# How a nanobody sits on a leucine-rich repeat protein

Our starting design is a 120-residue nanobody that lies against a strand and nearby loops of a leucine-rich repeat domain-containing protein from Eubacteriales. Every structure and binding effect here is computed rather than measured.

Target: MEIGQVDTIDQEAFINCKKLKRVSIQTGTVTIWDRAFSGCSALEKVEIGANVKAIKARAFQGCTSLSTLKLPDTVFEIGQSAFANCPELKQVVMPADLQTIGTGSFGKGVLFSTSFRGALSKSGI

Starting design: QVQLQESGGGLVQAGGSLRLSCAASGSLSGLELMGWYRQAPGKQRELVAAILGNGLLLYANSVKGRFTISRDNAANTVYLQMNSLKPEDTAVYYCNVYLRVGPRLSEDYWGQGTQVTVSS

Predicted structure:
Amino acid sequence: MEIGQVDTIDQEAFINCKKLKRVSIQTGTVTIWDRAFSGCSALEKVEIGANVKAIKARAFQGCTSLSTLKLPDTVFEIGQSAFANCPELKQVVMPADLQTIGTGSFGKGVLFSTSFRGALSKSGI
Amino acid sequence: QVQLQESGGGLVQAGGSLRLSCAASGSLSGLELMGWYRQAPGKQRELVAAILGNGLLLYANSVKGRFTISRDNAANTVYLQMNSLKPEDTAVYYCNVYLRVGPRLSEDYWGQGTQVTVSS
Repeated sequence: MEIGQVDTIDQEAFINCKKLKRVSIQTGTVTIWDRAFSGCSALEKVEIGANVKAIKARAFQGCTSLSTLKLPDTVFEIGQSAFANCPELKQVVMPADLQTIGTGSFGKGVLFSTSFRGALSKSGI
Repeated sequence: QVQLQESGGGLVQAGGSLRLSCAASGSLSGLELMGWYRQAPGKQRELVAAILGNGLLLYANSVKGRFTISRDNAANTVYLQMNSLKPEDTAVYYCNVYLRVGPRLSEDYWGQGTQVTVSS
């Protein structure tokens, strides 16, 4: 599925889409709202467009088949539990400009504090 | 209480490799994160790579494809294999262990740091 020409993917837009295997979010999208792809249990690969700045709470929660994820460097925010219950996700490269990361964004019991925020936003002189 | 012992730093030419080790003594019950941060002069400490309690590997964008984090659970030791080193990787590297020891209680442990210097 290709999603383009839209500013946002609204709250719960594709919630529990059990047959959705692959998504390509085109460069028009800036925000992936709360639970947009929550419960997409067949989703294996997500291509996130280079204009996406925010991935909100639980956006990919319960994407139990998700194994291929590339976060573009434009992402400033990853919300609470955004990638919780994604057991096939083995590694993540953090976006270069990441400012905010919510509690449990990559699973239960994982806390990310402001330690990412300061280091990720500071550029050398 | 956890004590961390780092080793493996040093001076290396650009394009070279180093392997950092961090051995933890004490209990790692409640482990949420074990990994490496670095701090260059005049900069804030930043995450390099970590292993989360659920086994997920995290990497900073600046080290993608060049650094590999791994863990020996039997020895409570985390490793950072650093390949294709660049002068920008020059920093003090710190081992970090973050434990959840109660519902709202956590403990944050840091090593003393090991210097990595990459010359051009």

Numbering runs sequentially along each chain, with no antibody scheme. In the binder's CDR2, L57 and L59 make backbone hydrogen bonds with target K90, V92 and M94, as neighbouring strands do in a sheet. Binder L56 nestles against target L89 through V92 and F106. From the framework, L47 rests on target F116 and N61 hydrogen-bonds to target D73.

Each variant changes the binder and is compared with the baseline, the best design so far.

## CDR2 and the target strand

N54 hydrogen-bonds to the backbone of target F106, L56 lies beside the strand, and L58 touches target F112. Is N54L with L56E and L58F an upgrade over the baseline?

Prediction: No, it's a large downgrade. The variant has no reliable pose. Placing a charge among the target's nonpolar side chains is a plausible cause, though all three changes may contribute.

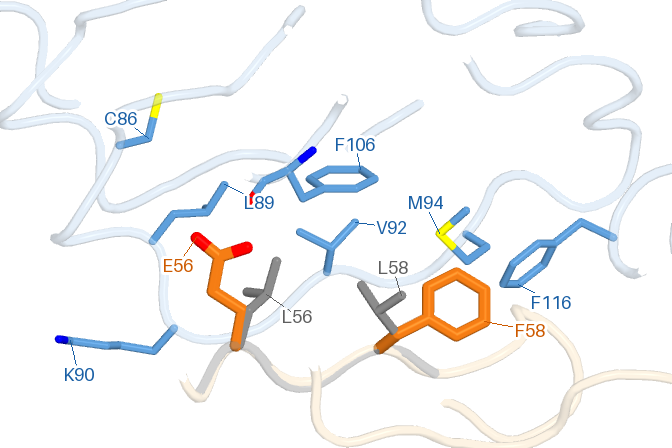
L56E and L58F are laid onto the earlier pose near target L89, V92 and F106, with old side chains gray, new ones orange and target residues blue. Only one of the repeated predictions is pictured each time, with dashes for its possible hydrogen bonds; the discussion ignores those that don't recur across predictions.

Besides L58, consider Y59, which leans on target Q91, and binder S106, which has no lasting contact. Suppose someone swaps in L58I, Y59L and S106E. Would that be an upgrade?

Prediction: Yes, an upgrade, and all three enter the baseline. The pose shifts, I58 meets target M94, L59 keeps the tyrosine's contacts, and E106 grazes target L111. Isoleucine may fit better beside the strand, but its effect is not isolated.

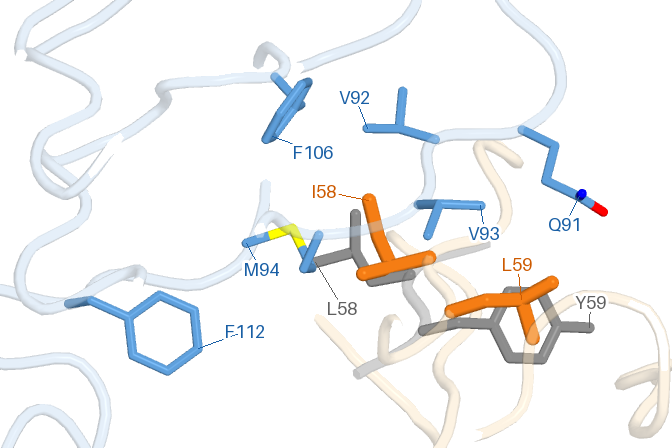
Y59L and L58I appear with target Q91, M94 and F112.

L33 and Y98 have no steady partners, while R100 brushes target L111. How would you rate L33Q, Y98E and R100A together: helps, hurts, or neutral?

Prediction: Neutral, so the baseline stays. In a shifted pose, E98 forms a salt bridge with target K122, Q33 skims target L111, and A100 falls out of contact. An exposed salt bridge may gain little over contact with water.

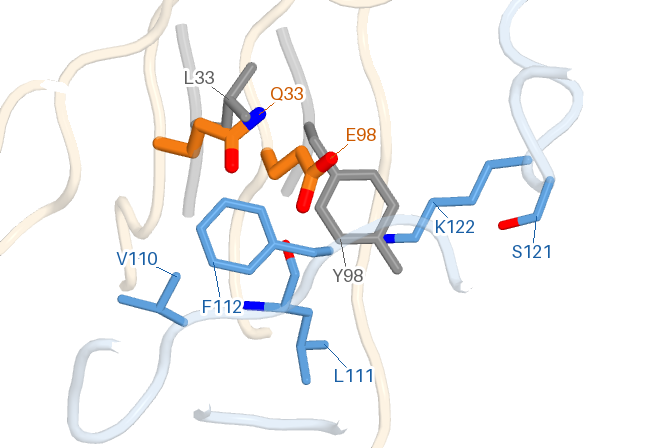
Y98E and L33Q appear with target L111 and K122.

L56 touches the strand and target F106, L57 rests on target Q91, and Y98 remains free. Would you expect L56T, L57Q and Y98W to loosen the binder's hold?

Prediction: Yes, the modelled hold loosens. The pose moves: T56 hydrogen-bonds to the backbone of target L89, Q57 bonds to target Q91, and W98 reaches target G109 and V110. These gains probably fail to repay the lost L56 packing, along with the lost contacts of binder L47 and N54.

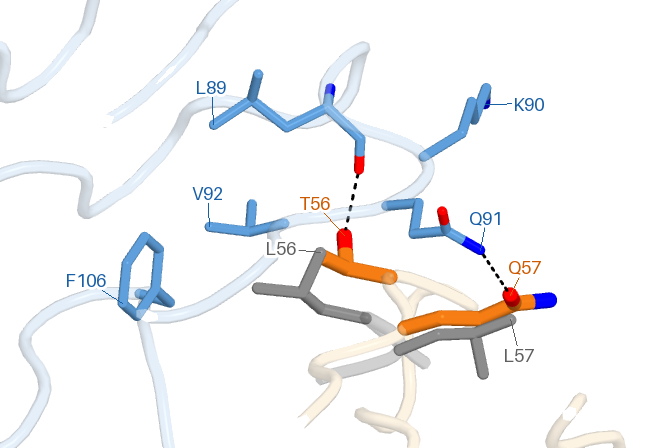
L56T and L57Q appear with target L89, Q91 and F106.

I58 sits on target M94, L59 pairs with the strand, and Y98 lacks a partner. Is I58L with L59Y and Y98Q an upgrade?

Prediction: No, it's a sideways move, and it is not kept. With the pose shifted, L58 lightly touches target V92, M94 and F106, Y59 keeps the backbone bonds, and Q98 meets target L111. Two earlier changes are undone at no net cost, so either they matter little here or Q98 compensates.

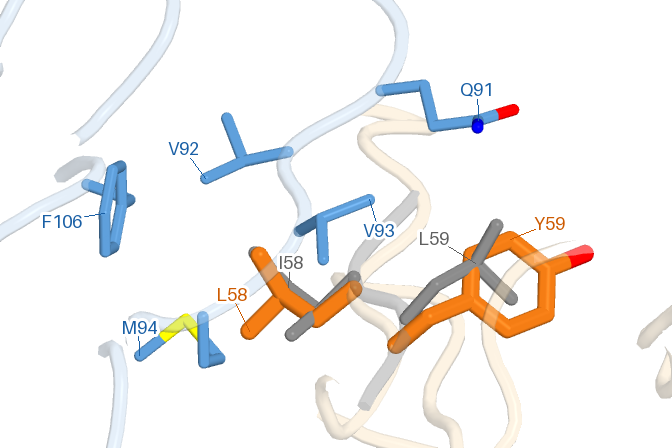
L59Y and I58L appear with target Q91, V92 and M94.

L33 makes no stable contact, while L56 lies against target L89, V92 and F106. Suppose we swap in L33H and L56E. Would that be an upgrade?

Prediction: No, a steep downgrade, with no dependable pose. Both variants containing L56E fare alike, which suggests that this nonpolar patch cannot compensate a carboxylate for losing its water.

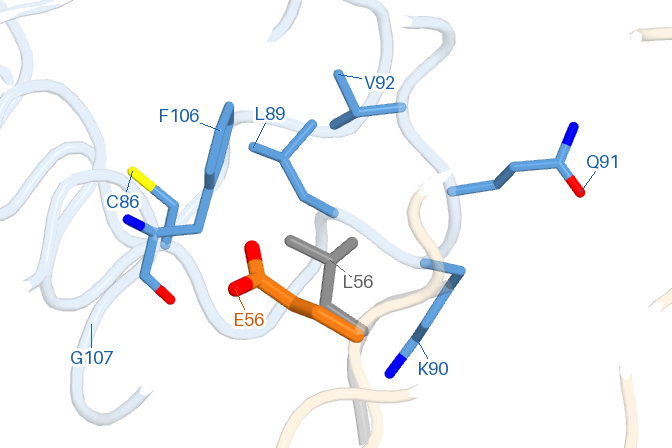
L56E is laid onto the earlier pose among target L89, V92 and F106.

G55 just reaches target K90, and I58 contacts target M94. Does G55R with I58L help, hurt, or make no difference?

Prediction: It hurts badly, and the binder's placement becomes uncertain. Since I58L is tolerated in an earlier combination, suspicion falls on G55R. The loop may need glycine's backbone freedom, or arginine may be repelled by target K90.

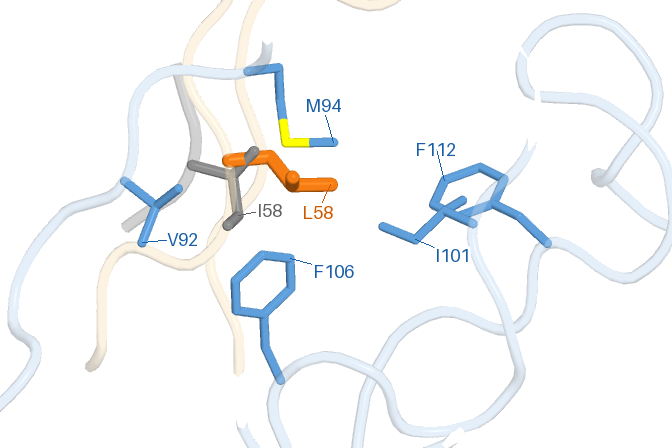
I58L is laid onto the earlier pose near target V92, M94 and F106.

## CDR2 between the strand and the F106 loop

Neither M34 nor G53 is in steady contact with the target. Would you expect M34E and G53Y to loosen the hold?

Prediction: No, the computed hold tightens, and both join the baseline. Y53 lies across target G107, K108 and V110, while E34 makes no lasting contact. The pose adjusts, bringing binder L33 and L47 onto target F112 and costing N54 its hydrogen bond. The new ring is the likelier contributor, since it covers loop surface that glycine cannot reach, but an indirect effect of M34E remains possible.

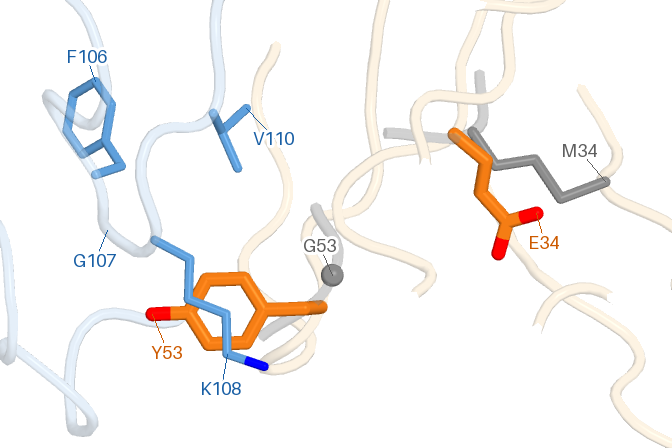
G53Y and M34E appear with target F106, G107, K108 and V110.

L57 rests on target Q91, and I58 now touches target M94, F106 and F112. Is L57M with I58M an upgrade?

Prediction: No, it's a downgrade. M57 keeps the backbone bonds but loses target Q91, and M58 loses target F112. Flexible methionine may fill these spaces less snugly than a branched side chain.

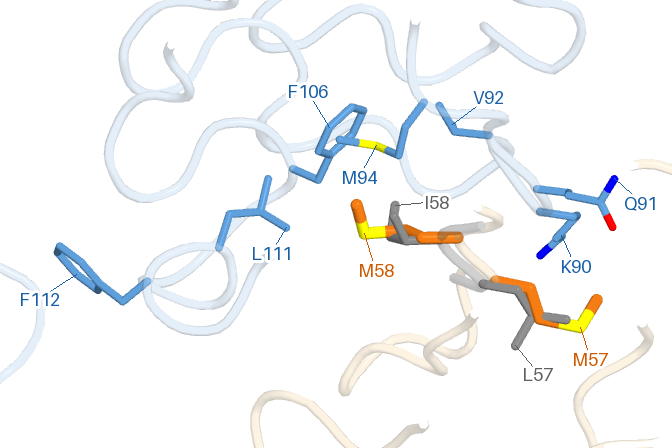
I58M and L57M appear with target Q91, M94 and F112.

Start again from L57 on the strand and I58 against its three nonpolar partners. Would swapping in L57Y and I58M be an upgrade?

Prediction: No, a large downgrade, without a trustworthy pose. Only position 57 differs from the previous variant, so tyrosine appears to add the harm, perhaps because its bulk disturbs the backbone pairing.

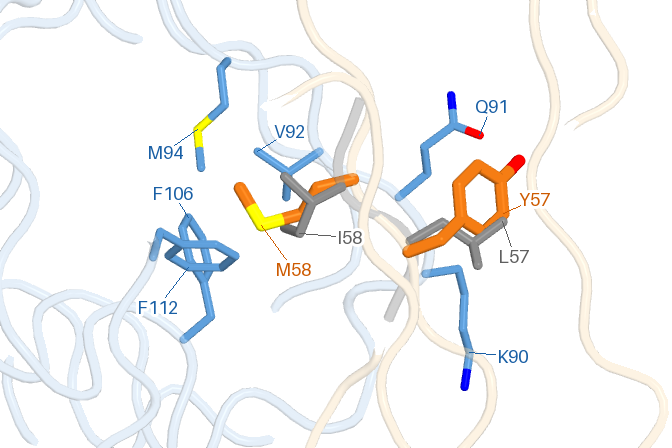
I58M and L57Y are laid onto the earlier pose near target K90, Q91 and M94.

L56 touches target L89 through Q91 and F106, while L57 and L59 supply the strand's hydrogen bonds. How do you rate L56K, L57P and L59Y: helps, hurts, or neutral?

Prediction: Hurts, severely. No convincing pose emerges. Proline lacks the backbone NH used in strand pairing, and lysine brings charge to a nonpolar patch, so either could be responsible.

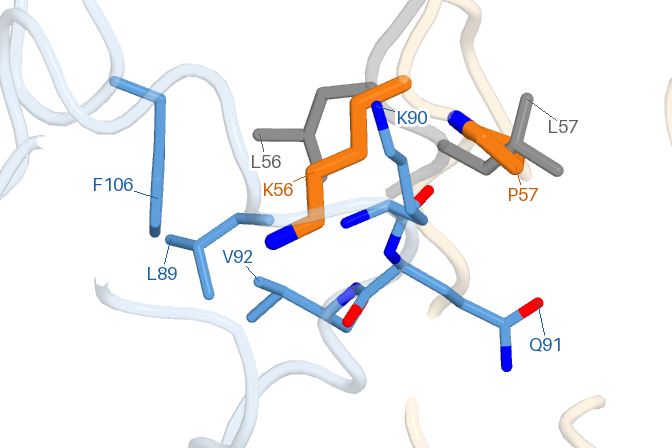
L56K and L57P are laid onto the earlier pose beside target K90, V92 and F106.

## The face against target V110 to F116

Binder L33 now rests on target V110 and F112, and Y98 skims target G109 through L111. Would you expect L33F and Y98K to loosen the hold?

Prediction: No, the predicted hold tightens, and both are carried forward. F33 keeps the same partners, and K98 lies against target F112. In the framework, Y37 and Q44 gain target F116, and L47 gains a backbone bond with target T114. The larger ring and lysine's long hydrocarbon stem may together seat this loop better.

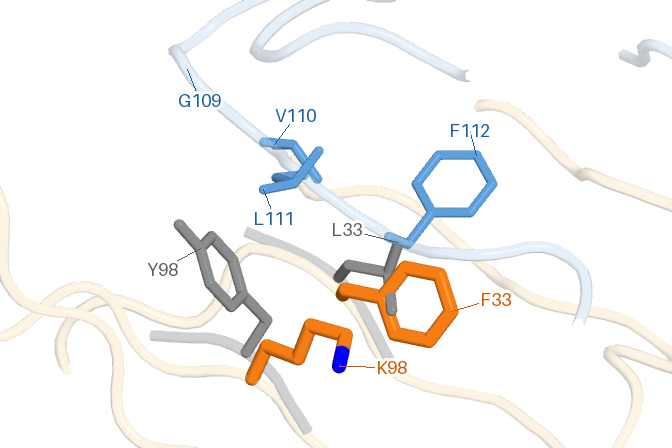
L33F and Y98K appear with target V110, L111 and F112.

F33 and K98 both touch target F112, and F33 also touches target V110. Is F33M with K98L an upgrade?

Prediction: No, it's a downgrade. M33 has no steady partner, and L98 only grazes target V110. Binder Y37 loses its packing against target F116 and R45 its backbone bond there, although L47 gains contact. This again suggests that the pair helps position the loop against the framework.

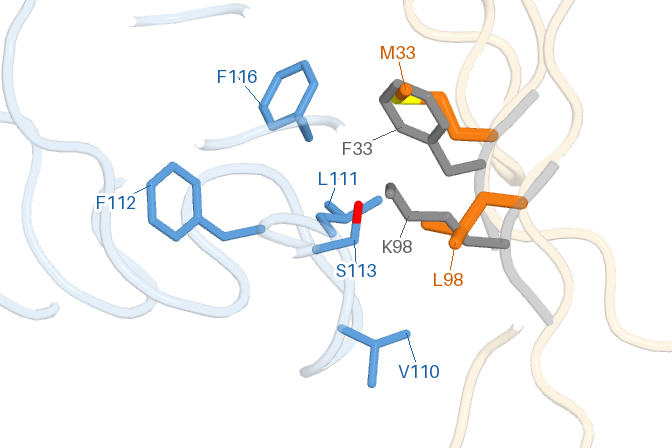
F33M and K98L appear with target V110, F112 and F116.

## Around target F106

L52 touches target F106, Y53 now hydrogen-bonds to that residue's backbone, and L59 pairs with the strand. Suppose someone swaps in L52Y, Y53F and L59V. Would that be an upgrade?

Prediction: No, a major downgrade, with no reliable pose to inspect. Tyrosine at 52 may crowd target F106, and phenylalanine at 53 lacks a hydroxyl for hydrogen bonding. The share due to L59V is unknown.

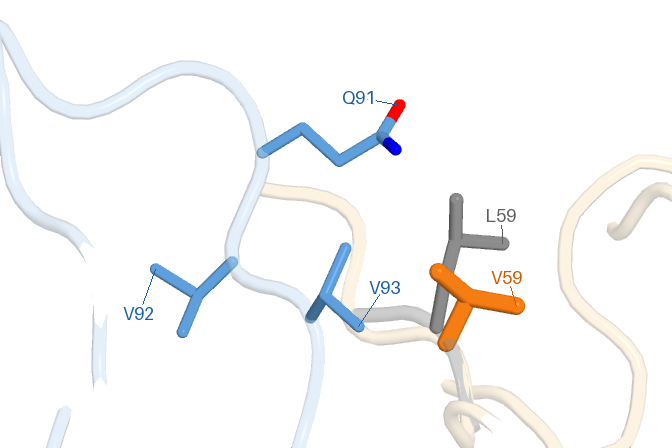
L59V appears with target Q91, V92 and V93.

L52 and L56 share target F106, and L57 lies on target Q91. Are L52Y, L56M and L57F together helpful, harmful, or neutral?

Prediction: Very harmful. The binder cannot be placed with confidence. Rings at 52 and 57 each occur in another poor variant, so crowding is a reasonable guess.

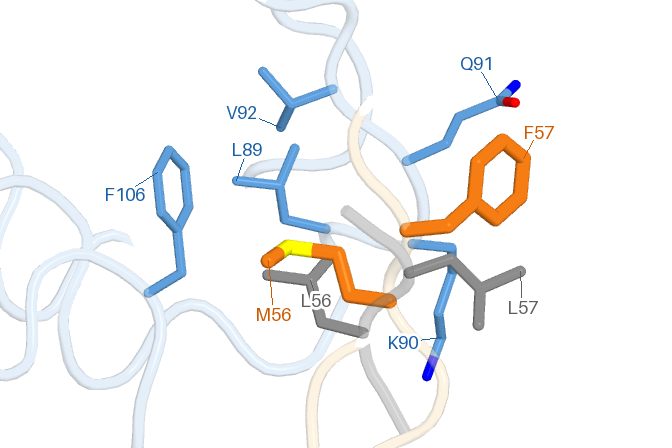
L56M and L57F appear with target L89, Q91 and F106.

L52 and Y53 engage target F106, which N54 only brushes. Would you expect L52F, Y53M and N54M to loosen the hold?

Prediction: Yes, the modelled hold loosens greatly, and no clear pose remains. Another ring at 52 may be too bulky, though losing the ring at 53 could matter as much.

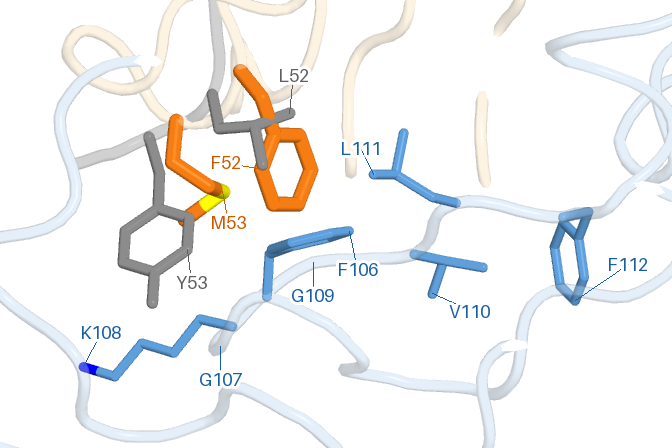
Y53M and L52F appear with the target loop from F106 to F112.

F33 contacts target V110 and F112, Y53 covers target G107, K108 and V110, and I58 touches target M94, F106 and F112. Is reverting them with F33L, Y53G and I58L an upgrade?

Prediction: No, it's a large downgrade. In a shifted pose, L33 keeps only target F112, G53 loses contact, and L58 trades target F106 for F116. Binder N54 regains its hydrogen bond, but Y37 and Q44 lose contacts. The loop probably has less support overall.

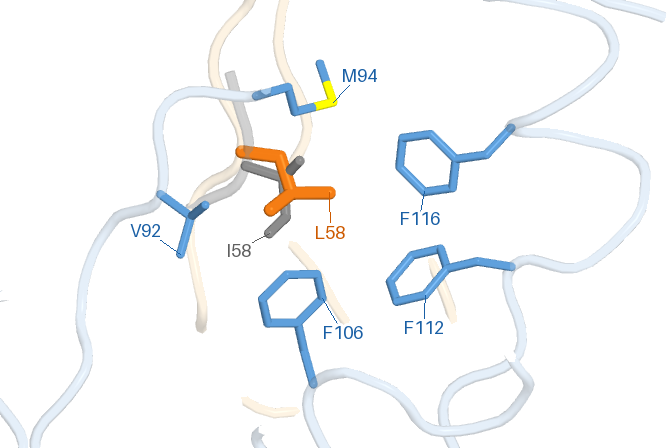
I58L appears with target M94, F106, F112 and F116.

Keep F33, then, and start from Y53 on the loop and I58 against target M94, F106 and F112. Would swapping in just Y53G and I58L be an upgrade?

Prediction: No, still a large downgrade. The pose shifts, G53 has no steady partner, L58 lacks target F106, and framework bonds to target S113 and F116 disappear. Given the earlier tolerance of I58L, losing the tyrosine is the likelier cause, though neither change is tested alone.

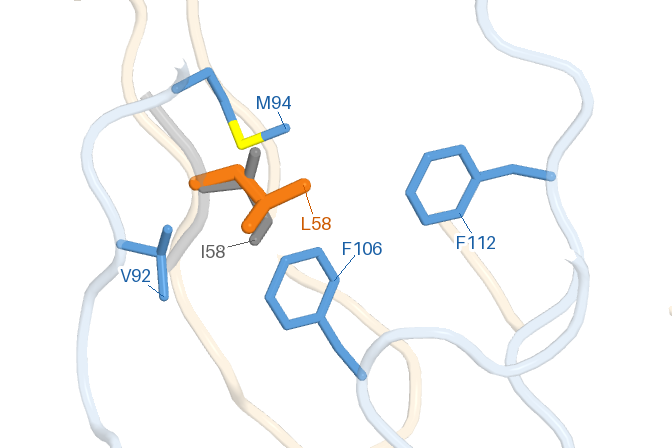
I58L appears with target V92, M94, F106 and F112.

## The whole interface

The best design carries L33F, M34E, G53Y, L58I, Y59L, Y98K and S106E. It is predicted to bind far better than the start, with a confidently modelled interface.

Final design: QVQLQESGGGLVQAGGSLRLSCAASGSLSGLEFEGWYRQAPGKQRELVAAILYNGLLILANSVKGRFTISRDNAANTVYLQMNSLKPEDTAVYYCNVKLRVGPRLEEDYWGQGTQVTVSS

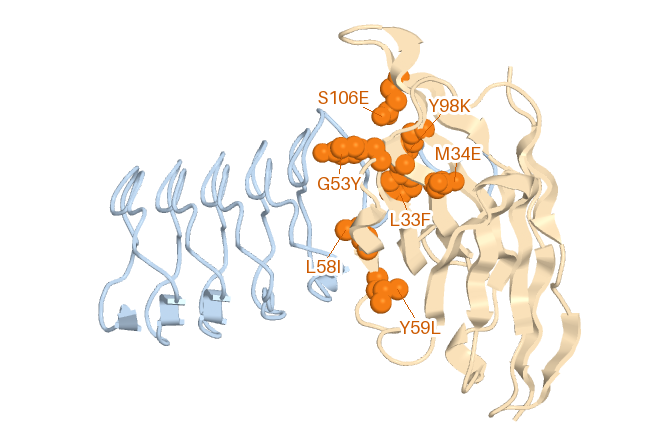
The final complex shows the target in pale blue and the binder in pale orange, with side chains that differ from the start as orange spheres.

What does this target want from a binder? Along its strand, the predictions favor backbone pairing through binder positions 57 and 59, with branched nonpolar side chains at L56, L57 and I58. Position 59 pairs with either leucine or tyrosine in place.

Along the target's loop, they favor binder L52 against target F106, a tyrosine at 53 spanning target F106 to V110, and F33 with K98 around target F112. Framework residues Y37, Q44, R45 and L47 hold the stretch from target F112 to R117. The contacts show no clear role for binder E34 or E106.

The predictions disfavor variants with charge at 56, proline or an aromatic ring at 57, a ring at 52, arginine at 55, or no tyrosine at 53. Since these changes come in combinations, each warning is an inference.